Student: The target is UDP-3-O-acyl-N-acetylglucosamine deacetylase from Caulobacteraceae: MSVRSDHRQKTTVAPAIIAGVGVHTGDRVRLAVRPAPAGTGIVFVRTDIKDRDNRIPVSGEAVVDARLNTMIENAAGVRLSTIEHLMAAFAALGVSNAVVEVDGPELPILDGSALQFVQLLDRAGFRRQEAPIRYIEILEPIRVQEGDKTAALLPCDRYEMRFEIDFDTPVIGNQVVDFVVDEETFRNEIMAARTFGFAHEVEALRRAGLARGGSLENAVVIDGDQILN

The starting minibinder is: FDRVHLELVQSKFHDFKEFKRILKKLGKAFRENGSKFRIRDPDDDDDDDDDDDGDVDDFLADFFADIRHFMFFFFFEVNS

The predicted pose of the binder on its target:
Amino acid sequence: MSVRSDHRQKTTVAPAIIAGVGVHTGDRVRLAVRPAPAGTGIVFVRTDIKDRDNRIPVSGEAVVDARLNTMIENAAGVRLSTIEHLMAAFAALGVSNAVVEVDGPELPILDGSALQFVQLLDRAGFRRQEAPIRYIEILEPIRVQEGDKTAALLPCDRYEMRFEIDFDTPVIGNQVVDFVVDEETFRNEIMAARTFGFAHEVEALRRAGLARGGSLENAVVIDGDQILN
Amino acid sequence: FDRVHLELVQSKFHDFKEFKRILKKLGKAFRENGSKFRIRDPDDDDDDDDDDDGDVDDFLADFFADIRHFMFFFFFEVNS
């Protein structure tokens, strides 16, 4: 078999369901992943909303700037929050097309990582579809700068990421990481990583009525030089 | 995405607003520099392979949404 047969679009086989609580509302929410035809992309559906278009296709136009998480919104103003963990799982496992039904305003936070979403997708199974995946090839560097910070897209034979970051907090500190983005690296190293927060910021969010489903079981909390969990 | 190297270099971040801001700048630069990239099929080896450029913004948005997400997970994995 040629390597080129691995570049077909992919969807799930069977519906798969998981439930949990939203990190901000603290309310129970159910999520179902269903297969979708080639070319669909990832489409979220707010099944609790019945009076207007409740479908939210993932696209650049759908993403809204949210303080705490990744939020999407459709033209009818229907919003859905906390999609980032599931979207990372879709990307890493090569799922091109799926319908994701959610019966509330945010996805379940689960353990705060993508691990349980990967398990969900593995239970659903995968199948290849008769349409090619298209890819982006950088031909010349594209660079930007803001103060002492830089970012770039560079020509490469692979999909790679390099991050050089420096946080003032000693627990995080200065780190340089460089990796090839693929399913193996995601499953072995990335998927279990959890969102972090600083203790004083978490306390402020709770006083404002947010982060009501947050706990030491679904987020890493940093208090000064210590990790509390 | 098969043939892209994303690099975030010499960056000192105090919070995620700074991270989101530079990624938005990169996205804008990407959209404005269409001659510096192309969209291809894996099996397409002829010279008509990138004429479908109608969804470049959709590709870019998906790309940077994924990067935002990977950065969250990667930082925790490296630190824990």

Tutor: All structures and binding changes here are computed predictions, not experimental observations.

Student: Can the binder's Lys36Met/Arg38Tyr variant out-bind the starting design?

Tutor: No, it is predicted to fall far short. Met36 keeps the lysine's contacts with target Leu139, Glu140 and Ile142, while Tyr38 trades a salt bridge to target Glu137 for a hydrogen bond. Removing positive charges near glutamates may hurt, but such modest contact changes hardly explain the size of the loss.

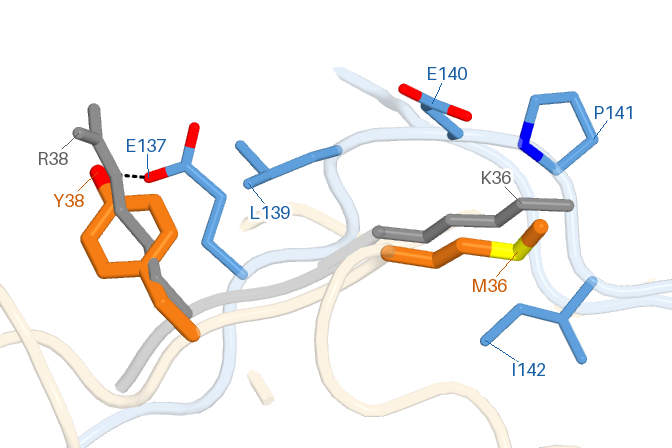
Lys36Met/Arg38Tyr near target Glu137 and Glu140, with old side chains gray, new ones orange and target residues blue. Only one of the repeated predictions is pictured each time, with dashes for its possible hydrogen bonds; the text goes by what most predictions agree on, which may be fewer bonds.

Student: What happens to binding if we go with Arg38Asn/Arg40Ile?

Tutor: Nothing really; predicted binding is roughly unchanged, so the starting design remains the current lead. Both binder positions lose their salt bridges to target Glu137 but keep backbone hydrogen bonds to the target's strand. That pairing seems to matter more than the charges.

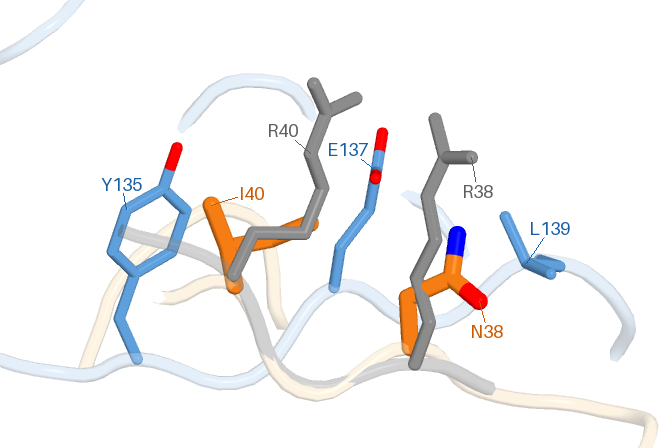
Arg38Asn/Arg40Ile beside target Tyr135, Glu137 and Leu139.

Student: What happens to affinity when Leu8Met/Phe73Tyr is introduced?

Tutor: Predicted affinity holds steady, and neither substitution is kept. Met8 covers target Ala151 and Phe163 just as leucine does. In the binder's second helix, Tyr73 retains target Ile190 and exchanges Ala193 for Val177 and Glu189, apparently an even trade.

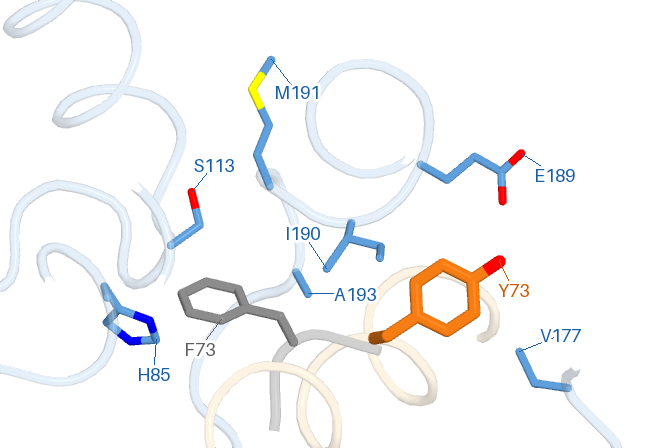
Phe73Tyr among target Val177, Glu189, Ile190 and Ala193.

Student: What consequence does Pro42Ser/Phe76Gly have for binding?

Tutor: Modelled binding becomes stronger, making this the current lead. Binder Pro42 only rests against target His7 and Tyr135, whereas Ser42 hydrogen-bonds to the backbone of target His7 and Ile133. Serine offers a hydroxyl and a backbone NH that proline lacks. Gly76 gives up contacts with target Ala193, Phe196 and Val220, so the serine is the more obvious explanation, though the pair is not separated.

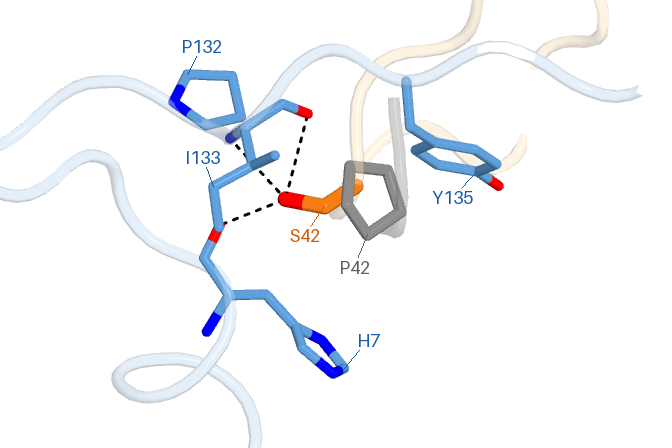
Pro42Ser beside target His7, Ile133 and Tyr135.

Student: Can Leu6Arg/Leu8Ser out-bind the current lead?

Tutor: Yes, it is predicted to, and both substitutions carry forward. The binder's leucines lie against target Leu153, Met161 and Phe163, pairing with the backbone from Glu160 to Glu164. Afterwards Arg6 touches target Tyr135 and Ser8 pairs with target Leu154. The binder's first strand has slid along its partners, and binder Asp2 now reaches target Gln9, Ile133 and Arg134. Polar replacements may favor this new alignment by making the old hydrophobic seats less attractive.

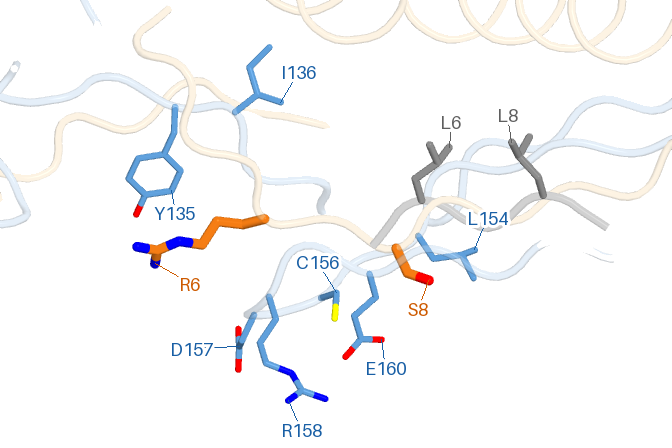
Leu6Arg/Leu8Ser near target Tyr135, Leu154 and Glu160, with the old binder laid onto the new pose.

Student: What happens to binding with Gln10Lys/Lys36Tyr?

Tutor: It gets much weaker in the prediction, so the pair is dropped. Binder Gln10 pairs with target Ala152, but Lys10 pairs with Thr150, suggesting that the strand slips out of alignment. Tyr36 preserves the lysine's contacts, although this is again a large loss involving removal of binder Lys36.

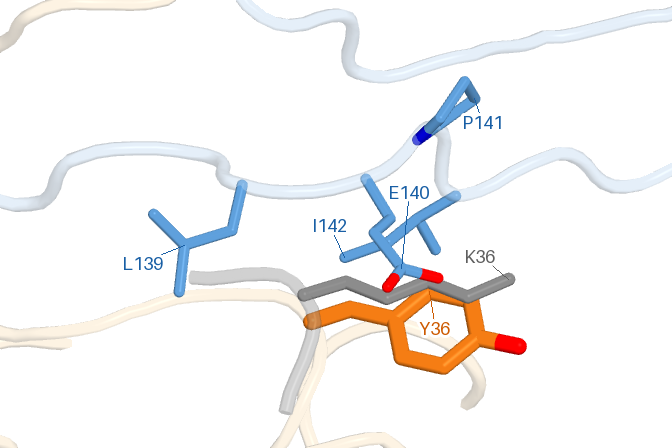
Lys36Tyr beside target Leu139, Glu140 and Ile142.

Student: What happens to affinity when Asp15Asn/Leu26Ala is introduced?

Tutor: Predicted affinity falls, and the current lead stands. Leu26, in the binder's first helix, fills a hydrophobic patch formed by target Ile142, Val144, Ala151, Ala152 and Leu153. Alanine is too short to do more than graze it. That is the likelier cause, since binder position 15 only brushes target Phe167 either way.

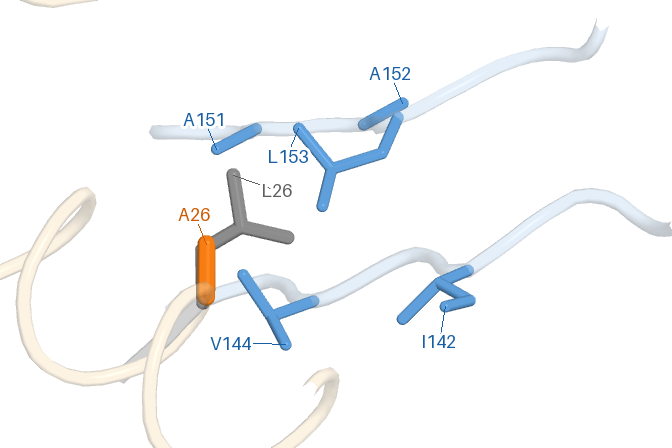
Leu26Ala facing target Ile142, Val144, Ala151 and Leu153.

Student: What consequence does Arg3Trp/Lys12Thr have?

Tutor: Binding is expected to become weaker, so neither stays. Binder Arg3 lies against target Ile42, Phe90, Ala91 and Val95, while the bulky tryptophan moves over to Arg134, Tyr135 and Ile136. Thr12 adds hydrogen bonds to target Asp148 and Thr150 but loses a salt bridge to Glu164. The new bonds apparently cannot cover the losses.

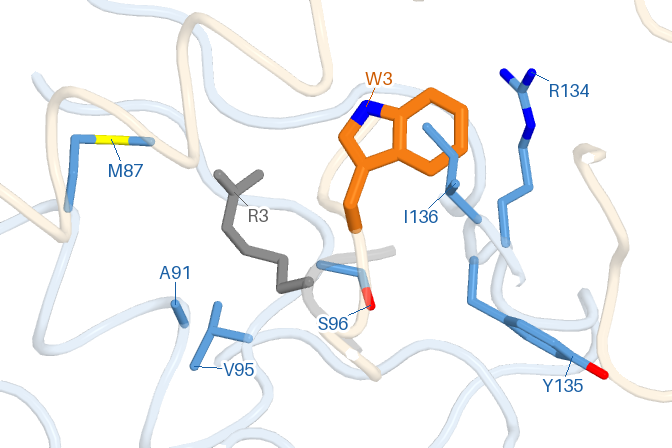
Arg3Trp near target Ala91, Val95, Arg134 and Tyr135.

Student: Can Asp15Arg/Asp43Asn beat the current lead?

Tutor: No, it falls far short in the prediction. Binder Asp43 forms a salt bridge with target Arg8, which neutral asparagine loses while still touching Pro132. Arg15, like the aspartate, makes only glancing contact with target Phe167. The lost bridge is a plausible cause, but the charge reversal could contribute too.

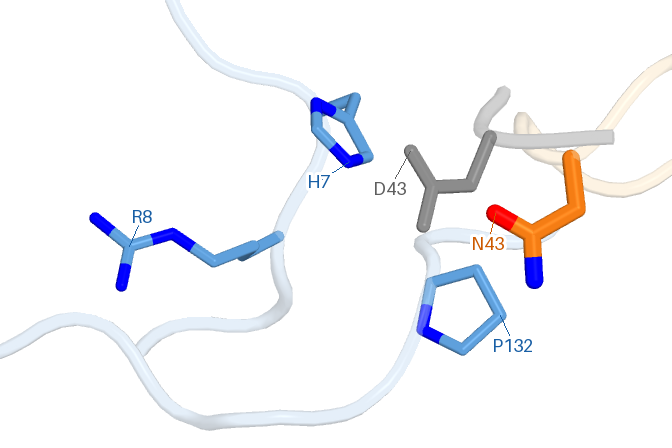
Asp43Asn beside target Arg8 and Pro132.

Student: What happens to binding if we go with Arg40Tyr/Asp66Met?

Tutor: Modelled binding gets weaker, so we discard them. Tyr40 replaces the salt bridge to target Glu137 with a hydrogen bond, and Met66 leaves target Met87 and Ala88 for Ala91. Since losing that bridge is tolerated in round two, suspicion falls on tyrosine's bulk or on the displaced contact at binder position 66.

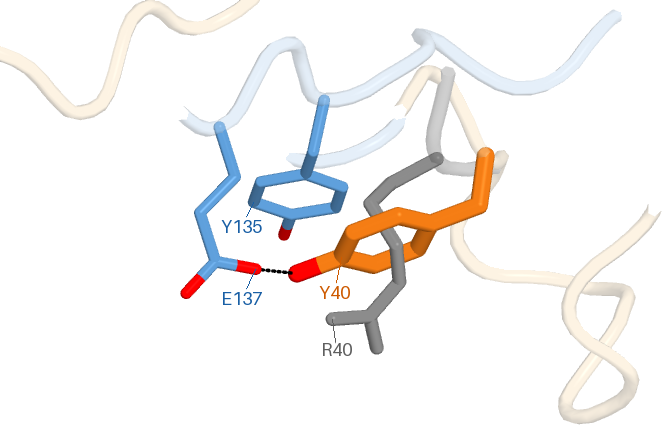
Arg40Tyr beside target Tyr135 and Glu137.

Student: What happens to affinity when Asp2Asn/Phe73Tyr is introduced?

Tutor: Predicted affinity rises, and this becomes the current lead. Asn2 preserves the aspartate's contacts with target Gln9, Ile133 and Arg134. Tyr73 keeps the ring against target Phe179, Ile190 and Ala193, and adds a hydrogen bond to Glu189. That bond may help, but the same tyrosine only ties in round three, with another partner and no such bond. Removing the charge at binder position 2 may also matter.

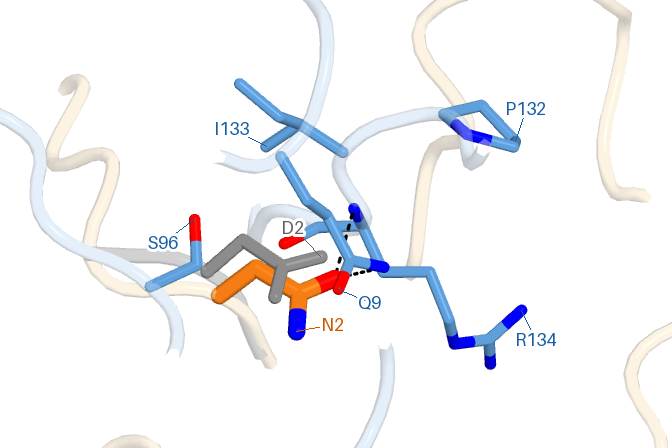
Asp2Asn among target Gln9, Ile133 and Arg134.

Student: What consequence does His14Ser/Ala65Leu have?

Tutor: Computed binding becomes much weaker, and the pair is rejected. Binder His14 hydrogen-bonds to target Asp148 and the backbone of Asp166, and the shorter serine loses those bonds. Leu65 adds target Thr70 and Ile83 to the alanine's contact with Met87, but that either fails to compensate or crowds the helix.

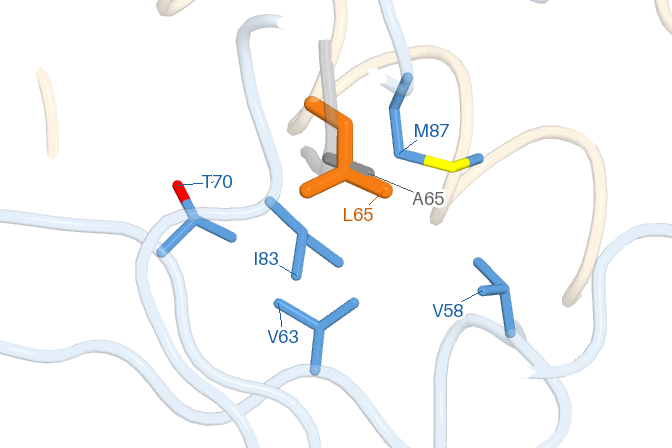
Ala65Leu near target Thr70, Ile83 and Met87.

Student: Can Asp55Asn/Ala61Glu out-bind the current lead?

Tutor: No, it is predicted to fall short. Asn55 loses the aspartate's salt bridge to target Arg134 and finds no lasting replacement. Binder Ala61 sits against target Val58 and Ser59, whereas the larger, charged glutamate touches only Gly60. Either change could account for the decline.

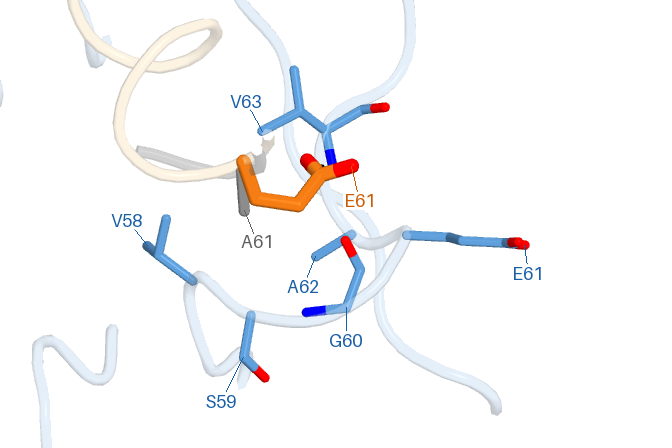
Ala61Glu beside target Val58, Ser59 and Gly60.

Student: What happens to binding with Arg38Lys/Met71Trp?

Tutor: Very little, according to the prediction, so the current lead stays. Lys38 keeps the arginine's charge, its backbone pairing with target Glu137 and its contact with Leu139. Binder Met71 merely skims target Phe196, and tryptophan gains little more than a brush with Ile165.

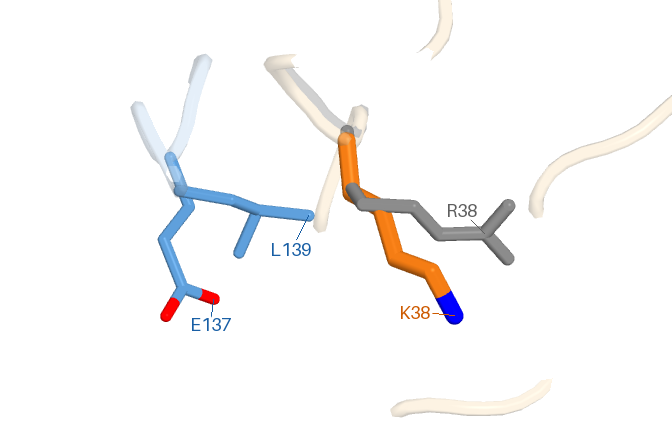
Arg38Lys beside target Glu137 and Leu139.

Student: What happens to affinity when His5Ala/Phe13Ala is introduced?

Tutor: Predicted affinity falls, so neither is adopted. Ala5 still touches target Tyr159 and even adds backbone pairing. Ala13 keeps its backbone bonds to target Glu164 and Asp166 but loses the ring's contacts with Phe163 and Ile165. This suggests that the strand needs hydrophobic cover as well as pairing.

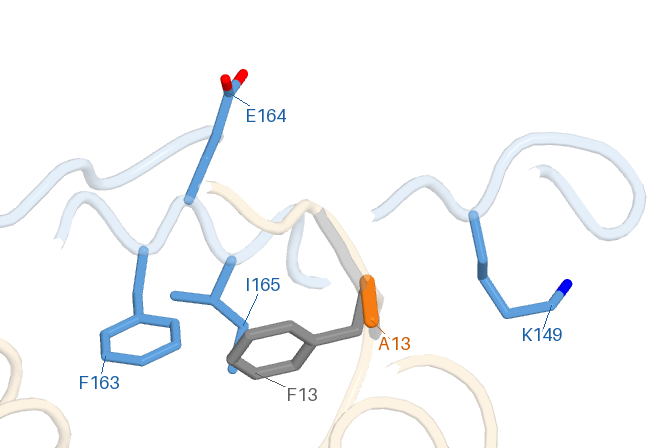
Phe13Ala beside target Phe163, Glu164 and Ile165.

Student: What consequence does Arg3Gln/Tyr73Met have?

Tutor: Modelled binding becomes much weaker, and the current lead remains. Gln3 loses the arginine's hold on target Ile42, Phe90 and Ala91. Met73 keeps target Ile190 but shifts toward His85 and Met191, abandoning Phe179 and the hydrogen bond to Glu189. Both sites plausibly contribute.

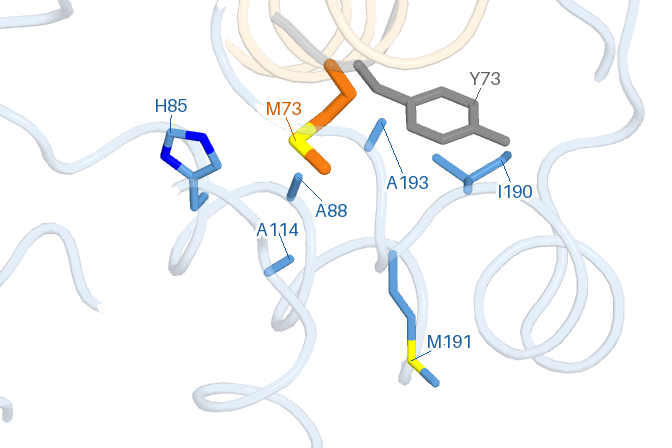
Tyr73Met near target His85, Ile190 and Met191, with the old binder laid onto the new pose.

Student: Can Glu7Leu/Asn79Ser beat the current lead?

Tutor: No, it is predicted to tie, so neither is kept. Leu7 retains the backbone pairing with target Arg158 and Glu160 and adds hydrophobic contact with Ile136 and Ile138. However, Ser79 loosens its contact with target Ile227, and binder Asn2 loses its bond to target Gln9. The gains and losses may cancel.

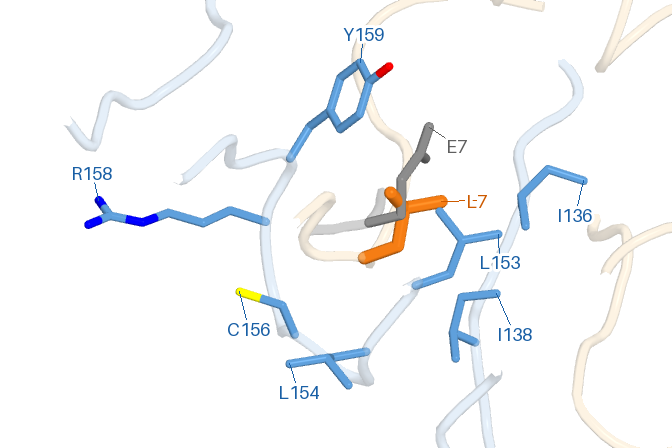
Glu7Leu near target Ile136, Ile138, Arg158 and Tyr159.

Student: Which design comes out best overall?

Tutor: The one from round eleven, carrying Asp2Asn/Leu6Arg/Leu8Ser/Pro42Ser/Phe73Tyr/Phe76Gly. It has a confidently modelled interface and is predicted to bind far better than the starting design.

Its sequence is: FNRVHRESVQSKFHDFKEFKRILKKLGKAFRENGSKFRIRDSDDDDDDDDDDDGDVDDFLADFFADIRHFMFYFFGEVNS

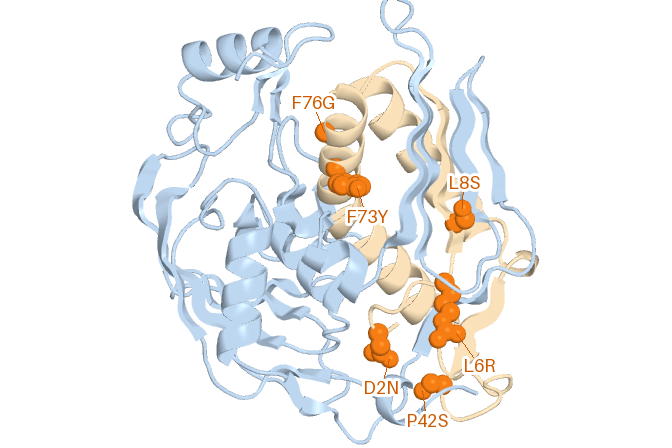
The whole final complex, with the target pale blue, the binder pale orange and side chains that differ from the start as orange spheres.

Student: So what does this target want from a binder?

Tutor: The predictions favor backbone pairing backed by hydrophobic contact. Binder residues 7 to 13 run between the target's strands around Ala152 and Arg162, in the alignment that comes with polar Arg6 and Ser8. Binder residues 36 to 42 follow target Ile133 to Glu140, with serine favored at 42.

The favored binder has leucine at 26 for the patch around target Val144, an aromatic at 13 over target Phe163 and Ile165, and a long arginine at 3 beside target Phe90. Tyrosine at 73 suits a hydrophobic site edged by target Glu189. Polar support comes from binder Asn2, from His14 beside target Asp148, and from Asp43 and Asp55 opposite target Arg8 and Arg134.

The predictions argue against shrinking those hydrophobic anchors or neutralizing those aspartates, and suggest caution in replacing binder Lys36 or Gln10 or enlarging Ala61 or Ala65. Salt bridges to target Glu137 look dispensable. Because the substitutions all come in pairs, each single-position preference remains an inference.